Biochemist: The target is a PRC-barrel domain-containing protein from Halobacteria. Its sequence: MRLSDKDEGKHVVNKAGKKIGMVSRVEGNHAYVDPDPGITDTIKSKLGWGDADEDTYPVDESDIESMDDDEIKLNR

The starting nanobody: EVQLVESGGGLVQPGRSLTLSCAASGFTVEDWIMGWYRQAPGKQRELVAAIYEIVTMYADSVKGRFTISRDNAKNSIYLQMNSLRPEDTALYYCAAVAEDSNTLYWGQGTQVTVSS

The predicted pose of the binder on its target:
């Protein structure tokens, strides 16, 4: 499964179908994912962290179970 | 019963590195919101790094030097601490909470001392 610039803007879901973010850019074998606000808000509200820096997480091609025109589904 | 056991603390010189480990039982680290806090003498406990799903977040004071990670097979999280400074001296705690709860679980802490 190969990543390319055409995958930018795709939604990213985990194996259970939960929205975890959206692809912001692709570099080499990695998709850099902007996290879904629900995920970051959960971290902040549960752990008490109002002004921590959010980071993107690289998703490697090996973490991908499947993808279509709109969505990347992770194997976990 | 939920348990968190930290390890890896010690006395190190400035500029060196340490890896902290947190072994979890009673829940799956993959499914919970987890973080590392630290508390220096005379100061309030502060969150320094967090992980949930694929997302990691860091306090400004440690960004670029500390990396949180998760190993689902070992049911553990880690804190890689590089370029340590004396101000990183603190008791470091692992913490965890389920997405459907507001109860934080804490480990006993592991001491990190950065001194010449």
């Amino acid at each position: 499964m190969r990543l390319s610039d055409k995958d930018e803007g795709k939604h990213v879901v985990n194996k259970a179908g939960k929205k975890i973010g959206m692809v912001s850019r692709v570099e080499g074998n990695h998709a850099y994912v902007d996290p879904d606000p629900g995920i970051t808000d959960t971290i902040k509200s549960k752990l008490g962290w109002g002004d921590a820096d959010e980071d993107t997480y690289p998703v490697d091609e090996s973490d991908i179970e499947s993808m279509d025109d709109d969505e990347i589904k992770l194997n976990r | 019963e939920v348990q968190l056991v930290e390890s890896g603390g010690g006395l190190v010189q400035p500029g060196r590195s340490l890896t902290l480990s947190c072994a979890a039982s009673g829940f799956t680290v993959e499914d919970w919101i987890m973080g590392w806090y630290r508390q220096a003498p005379g100061k309030q406990r502060e969150l320094v790094a967090a992980i949930y799903e694929i997302v990691t977040m860091y306090a400004d004071s440690v960004k670029g030097r500390f990396t949180i990670s998760r190993d689902n097979a070992k049911n553990s999280i880690y804190l890689q601490m590089n370029s340590l400074r004396p101000e990183d001296t603190a008791l470091y705690y692992c913490a965890a909470v389920a997405e459907d709860s507001n109860t934080l679980y804490w480990g006993q802490g592991t001491q990190v001392t950065v001194s010449s």

Where is the site?

Structural biologist: It spans the target's helical stretch from Ile39 to Leu47, loop residues including Lys18 and Trp49, and strand residues Ile20 and Tyr57. Numbering runs sequentially along each chain. Every structure and outcome here is predicted, and none is measured.

Biochemist: I'll name each binder residue first, then its target partners. The first trial is T56R with S101D. Thr56 and Ser101 make backbone hydrogen bonds to Asp55 and Lys46, respectively. How does recognition change?

Structural biologist: Predicted recognition is essentially unchanged, so the starting design remains the baseline. Arg56 adds contact with target Tyr57, and both bonds survive, probably because they rely on backbone atoms.

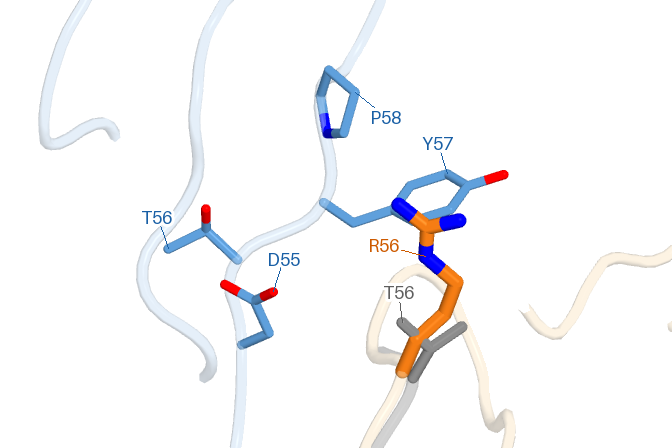
T56R near target Asp55 and Tyr57, with the old side chain gray, the new orange and target residues blue. Only one of the repeated predictions is pictured each time, with dashes for its possible hydrogen bonds; the text follows the consensus of the predictions, so the two can differ.

Biochemist: Ile54 lies against target Ile20, Val33 and Tyr57, while Ser101 bonds to Lys46. Would you agree that I54T with S101R binds better?

Structural biologist: Agreed, it is predicted to, and becomes the baseline. Thr54 hydrogen-bonds to target Tyr57 and touches Leu74; Arg101 keeps the backbone bond. The hydroxyl may help, but neither mutation is isolated.

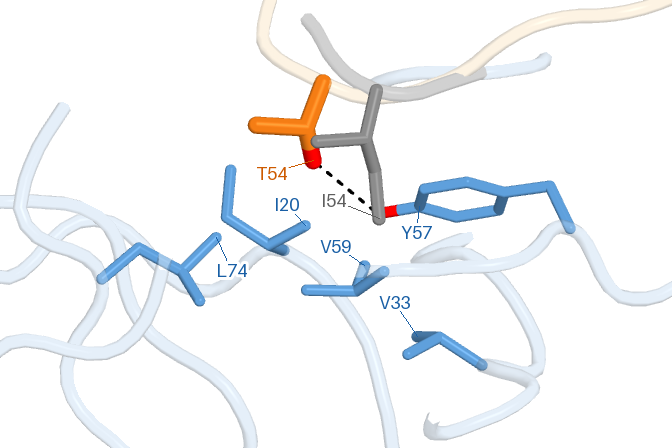
I54T among target Ile20, Val33, Tyr57 and Leu74.

Biochemist: Ile33 contacts target Thr42, Ile43 and Leu47; Tyr58 grazes Trp49. What is the effect of I33V with Y58M?

Structural biologist: Neutral in the model, so neither is kept. Binder Val33 trades Thr42 for Lys46 and Met58 stays peripheral, suggesting an even exchange.

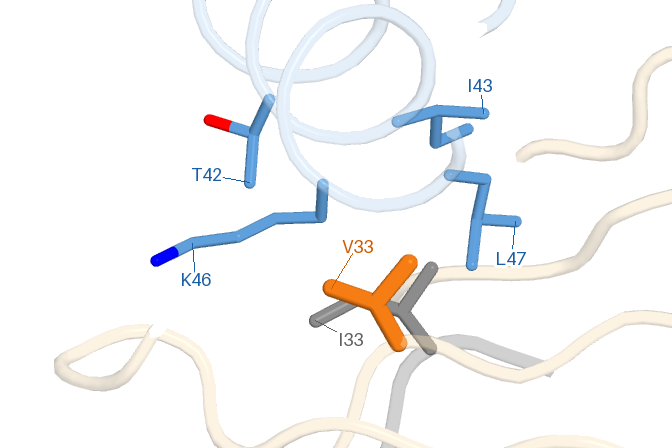
I33V beside target Thr42, Ile43, Lys46 and Leu47.

Biochemist: Tyr52 rests on target Ile39, Thr42 and Ile43. True or false: combining Y52F with I33V and Y58M weakens binding.

Structural biologist: False; predicted binding is about as good, and the baseline stands. Phe52 keeps those partners, so the ring seems sufficient. Binder Thr54 loses its bond to Tyr57.

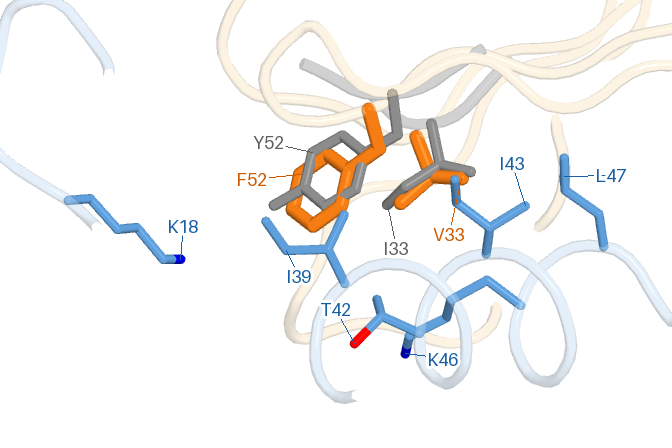
I33V and Y52F along target Ile39, Thr42, Ile43 and Leu47.

Biochemist: Tyr52 sits on that helix, and Thr56 skims target Tyr57. Will Y52F with T56N engage the target more strongly?

Structural biologist: No, less strongly by prediction, so both are dropped. No reliable pose emerges to explain it. Since Y52F was tolerated earlier, suspicion falls on Asn56.

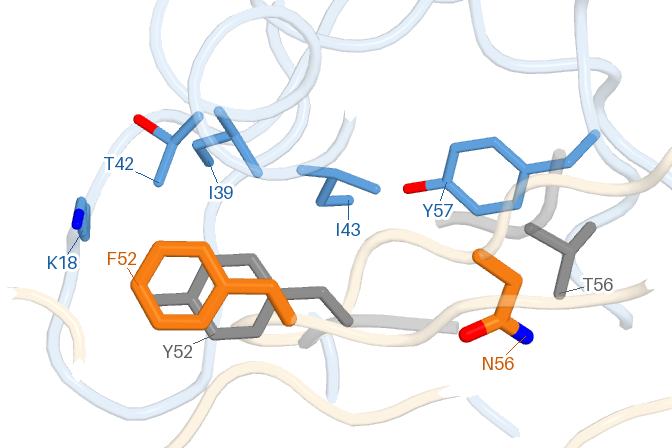
Y52F and T56N near target Ile39, Ile43 and Tyr57.

Biochemist: Tyr58 only brushes target Trp49, as Leu104 does Lys46 and Leu47. Is Y58W with L104G an improvement?

Structural biologist: No, it's a large predicted step backward, without a dependable pose. Tryptophan might crowd its surroundings, or glycine might loosen the binder's CDR3 loop.

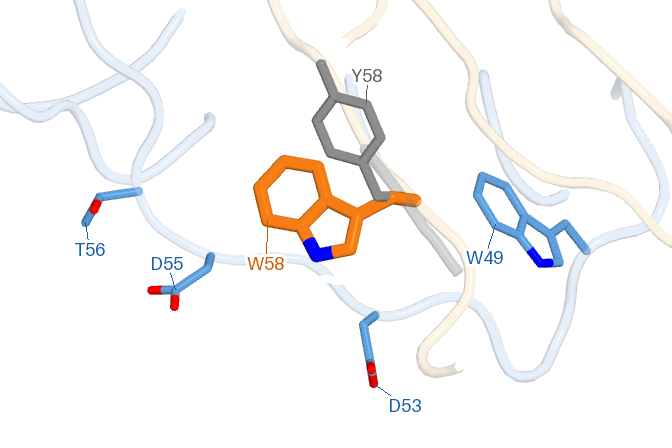
Y58W near target Trp49, Asp53 and Asp55.

Biochemist: Met57 contacts target Thr40, Ile43, Lys44, Trp49 and Glu54, with Tyr52 on the helix and Thr56 near Tyr57. How do Y52F, T56P and M57I alter recognition?

Structural biologist: Computed recognition hardly moves, and the baseline stays. Phe52 keeps its partners and Pro56 meets Tyr57, but Ile57 loses Lys44 and Glu54, and Thr54 releases Tyr57. Gains and losses may cancel.

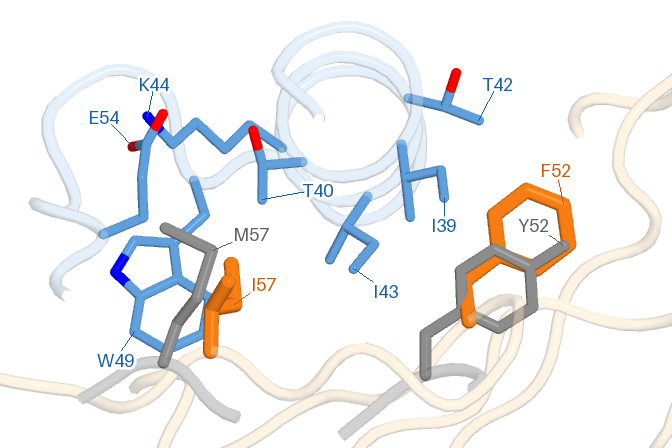
M57I and Y52F with target Ile39, Thr40, Ile43 and Trp49.

Biochemist: Glu30 grazes target Arg76, Met57 spans the helix and Trp49, and Arg101 bonds to Lys46. My claim is that E30I, M57V and R101E together bind better.

Structural biologist: I disagree; predicted binding is worse. Ile30 finds no steady partner, Val57 loses Thr40 and Lys44, and Glu101 keeps the backbone bond. Valine may be too short, though the charge changes could also matter.

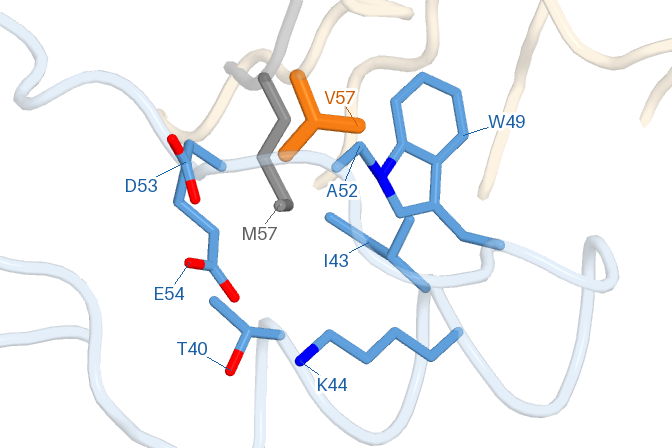
M57V near target Thr40, Ile43, Lys44 and Trp49.

Biochemist: Ile33 still lies on the helix, and Thr56 scarcely reaches target Tyr57. How would you characterise I33V with T56P?

Structural biologist: Favourable: predicted binding improves, giving a new baseline. Binder Val33 contacts Ile43, Lys46 and Leu47, while Pro56 rests against Tyr57, which Thr54 releases. Proline may steady the CDR2 loop, although each mutation has also appeared in neutral combinations.

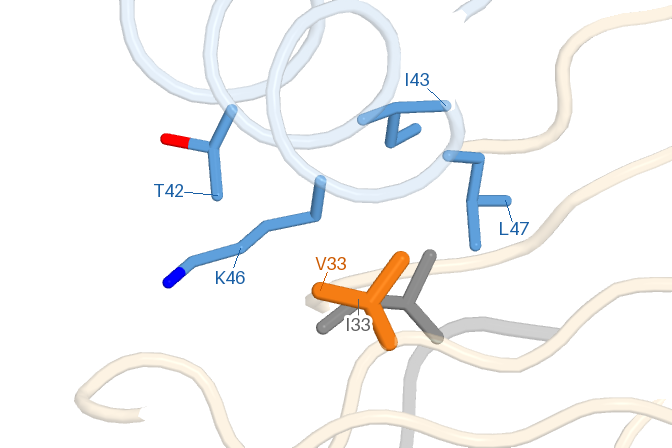
I33V against target Thr42, Ile43, Lys46 and Leu47.

Biochemist: Thr54 now only skirts target Ile20, Tyr57, Leu74 and Arg76; Tyr52 meets the helix and Tyr58 grazes Trp49. Is it true that Y52F, T54L and Y58M weaken binding?

Structural biologist: False; modelled binding is better, and all three join the baseline. Leu54 settles against Ile20 and Arg76, while Phe52 and Met58 mirror their predecessors' contacts. Leucine's nonpolar reach plausibly helps, but it isn't tested alone.

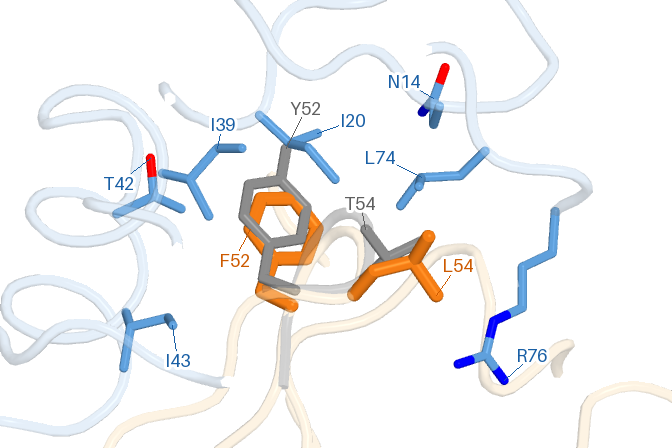
Y52F and T54L with target Ile20, Ile39, Ile43 and Arg76.

Biochemist: Pro56 touches target Tyr57, Met58 brushes Trp49, and Asn102 hydrogen-bonds to Lys46. Will P56T, M58Y and N102D strengthen engagement?

Structural biologist: No, it is predicted to be far weaker. Asp102 forms a salt bridge with Lys46 and Tyr58 remains marginal, but Thr56 has no stable contact. Losing proline's packing and rigidity may contribute.

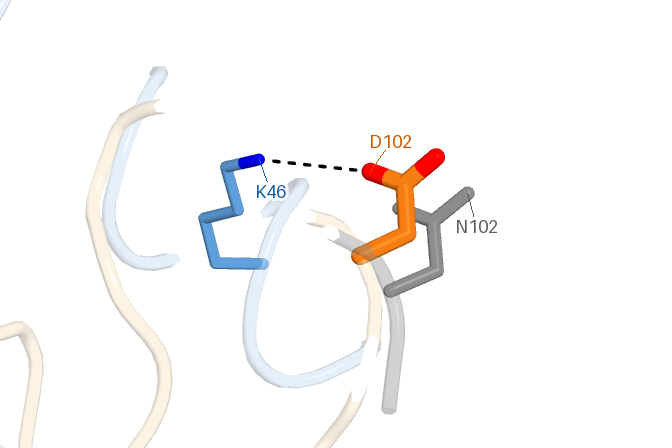
N102D beside target Lys46.

Biochemist: Gly35 hardly reaches target Leu47, Val55 contacts Pro35, Ile39 and Tyr57, and Met58 skims Trp49. Do G35W, V55W and M58Y improve on the baseline?

Structural biologist: No, the model shows a large step backward. Trp35 meets target Leu47, Trp55 spreads onto Ile20, Val33 and Asp34, and Tyr58 stays peripheral. However, binder Val33 and Tyr37 both lose target Leu47, suggesting that the added bulk displaces useful contacts.

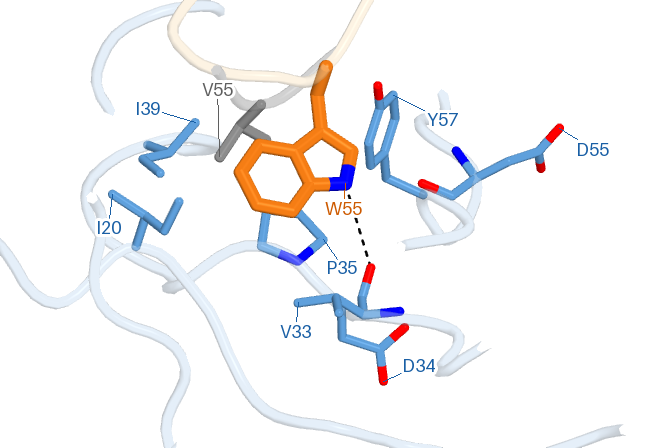
V55W among target Ile20, Pro35, Ile39 and Tyr57.

Biochemist: Ala50 sits against target Trp49, and Val97 against Lys46. How does A50I with V97N affect recognition?

Structural biologist: Predicted recognition worsens greatly. Ile50 adds target Ile43 and Leu47, and Asn97 retains Lys46, but binder Val33, Leu47 and Met57 lose helix contacts. Isoleucine may crowd its neighbours, and polar asparagine may suit lysine's hydrocarbon stem poorly.

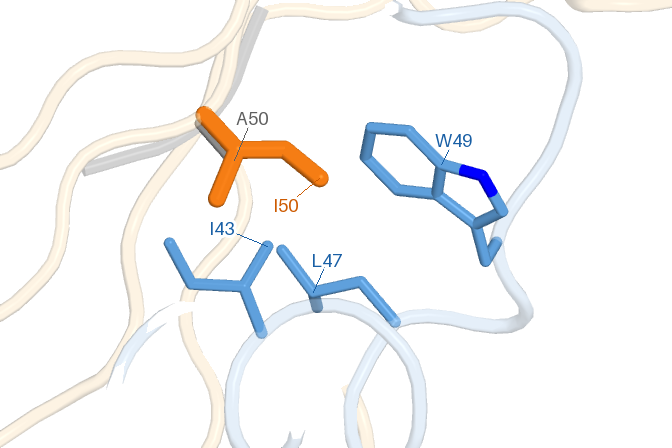
A50I beside target Ile43, Leu47 and Trp49.

Biochemist: Met57 contacts the target's helix, Trp49, Ala52 and Glu54; Asn102 bonds to Lys46. Agree or disagree: M57I with N102D binds better.

Structural biologist: Agree, predicted binding improves, and this becomes the baseline. Ile57 keeps every partner except Ala52, and Asp102 forms a salt bridge with Lys46. Charge pairing and a less flexible side chain could both help, though neither mutation brought a gain in its earlier combination.

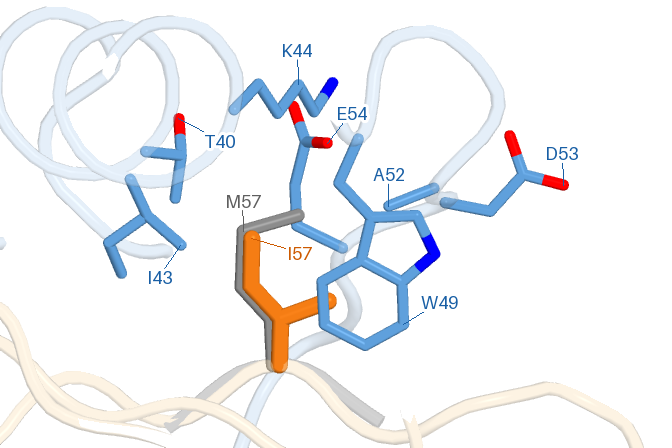
M57I with target Thr40, Ile43, Lys44 and Trp49.

Biochemist: Glu53 hydrogen-bonds to target Asn14, pairs with Lys18 and touches Ile39; Val55 meets Pro35, Ile39 and Tyr57. True or false: E53A with V55Y binds less well.

Structural biologist: True, far less well in the prediction. Ala53 retains only Ile39, while Tyr55 leaves Ile39 for Thr40 and the Asp55 backbone. The missing carboxylate, the bulky ring or both could be responsible.

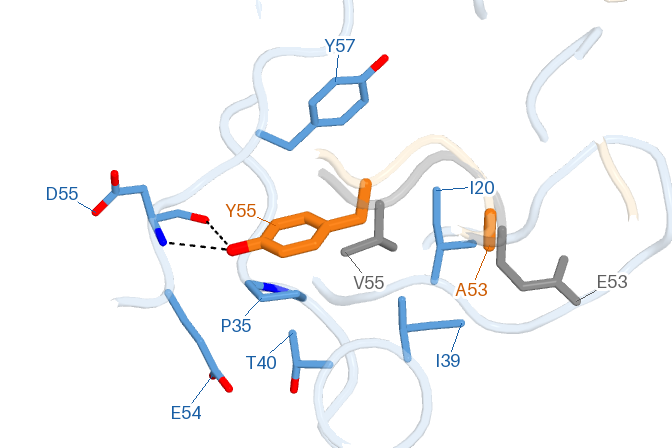
V55Y and E53A near target Pro35, Ile39, Asp55 and Tyr57.

Biochemist: Glu53 holds target Asn14 and Lys18, and Arg101 bonds to Lys46. Will E53R with R101Y engage more strongly?

Structural biologist: No, expected binding is far weaker, and the pose is uncertain. Arginine would plausibly repel target Lys18. Position 101 has tolerated other substitutions, though tyrosine may share the blame.

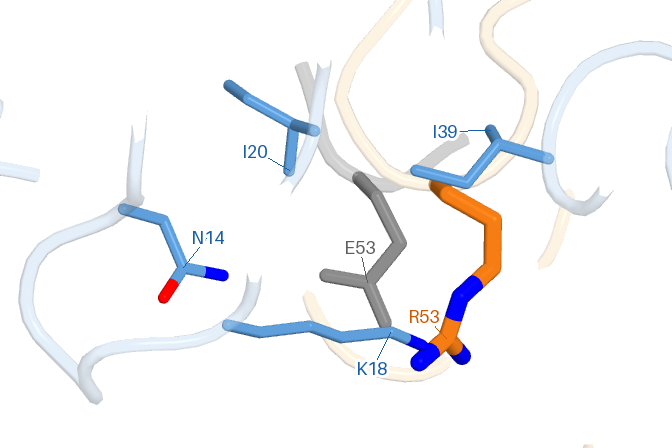
E53R laid onto the earlier design's pose, near target Asn14 and Lys18.

Biochemist: Binder Val33 and Ile57 lie along the helix, with Met58 grazing Trp49 and Asp53. What is the effect of V33I, I57M and M58Y?

Structural biologist: Unfavourable: computed binding suffers. Ile33 adds Thr42, Met57 adds Ala52, and Tyr58 merely brushes Trp49. Binder Lys63 loses its bond to the Asp53 backbone, but otherwise the contacts explain little.

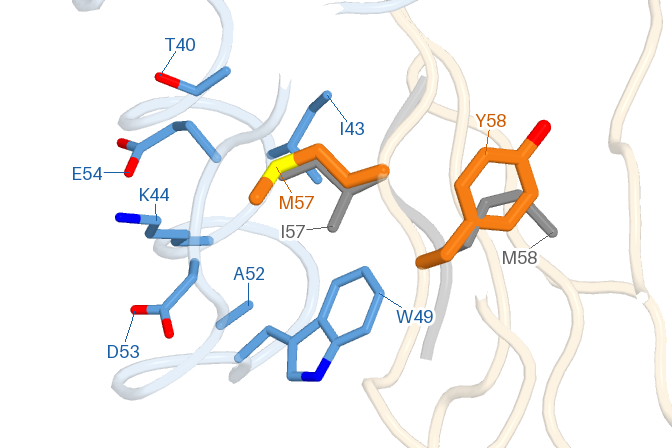
I57M and M58Y near target Ile43, Trp49 and Asp53.

Biochemist: Phe52 covers target Ile39, Thr42 and Ile43, and Ala59 just reaches Trp49. Is F52M with A59V an improvement?

Structural biologist: No, it's a large predicted setback. Met52 keeps the same partners and Val59 presses on Trp49, while Ile57 loses Lys44. A flat ring may cover the helix better, or valine may crowd the tryptophan.

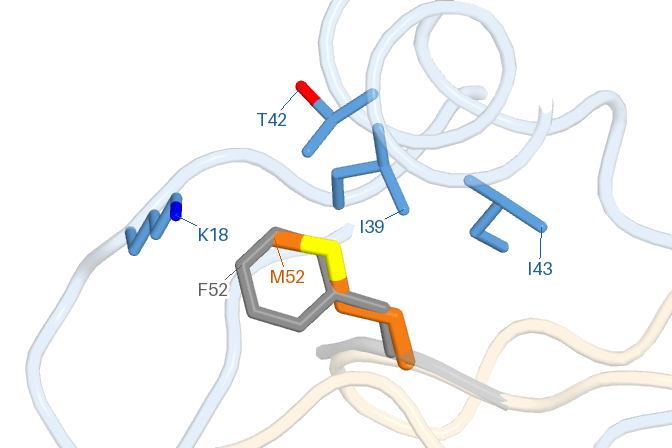
F52M beside target Ile39, Thr42 and Ile43.

Biochemist: Which design is best overall?

Structural biologist: The one carrying I33V, Y52F, I54L, T56P, M57I, Y58M, S101R and N102D. It is predicted to bind far better than the start, with a confidently modelled interface. Its sequence: EVQLVESGGGLVQPGRSLTLSCAASGFTVEDWVMGWYRQAPGKQRELVAAIFELVPIMADSVKGRFTISRDNAKNSIYLQMNSLRPEDTALYYCAAVAEDRDTLYWGQGTQVTVSS

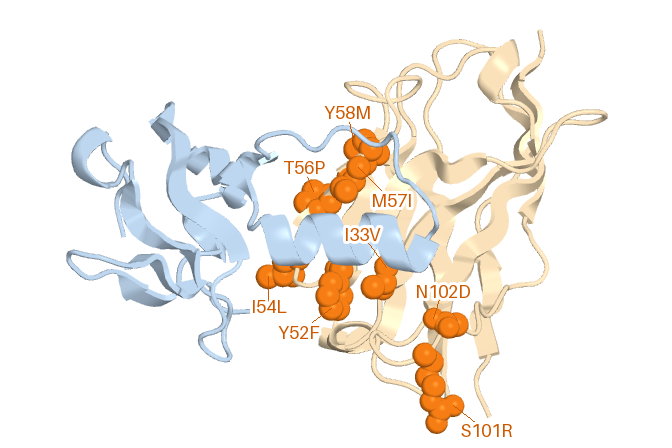
The final complex, with the target pale blue, the binder pale orange and side chains that differ from the start as orange spheres.

Biochemist: What does this target want from a binder?

Structural biologist: The predictions favour an interface led by CDR2, with an aromatic ring at 52 and aliphatic side chains at 33 and 57 around target Ile43. Binder Leu54 covers Ile20, while Val55 and Pro56 meet Tyr57. Acidic side chains at 53 and 102 complement target Lys18 and Lys46, and position 101 adds a backbone bond.

They argue against extra bulk at binder positions 35, 50, 55 and 59, removing the acid at 53, or shortening 57 to valine. Because the mutations come in groups, each of these preferences remains an inference.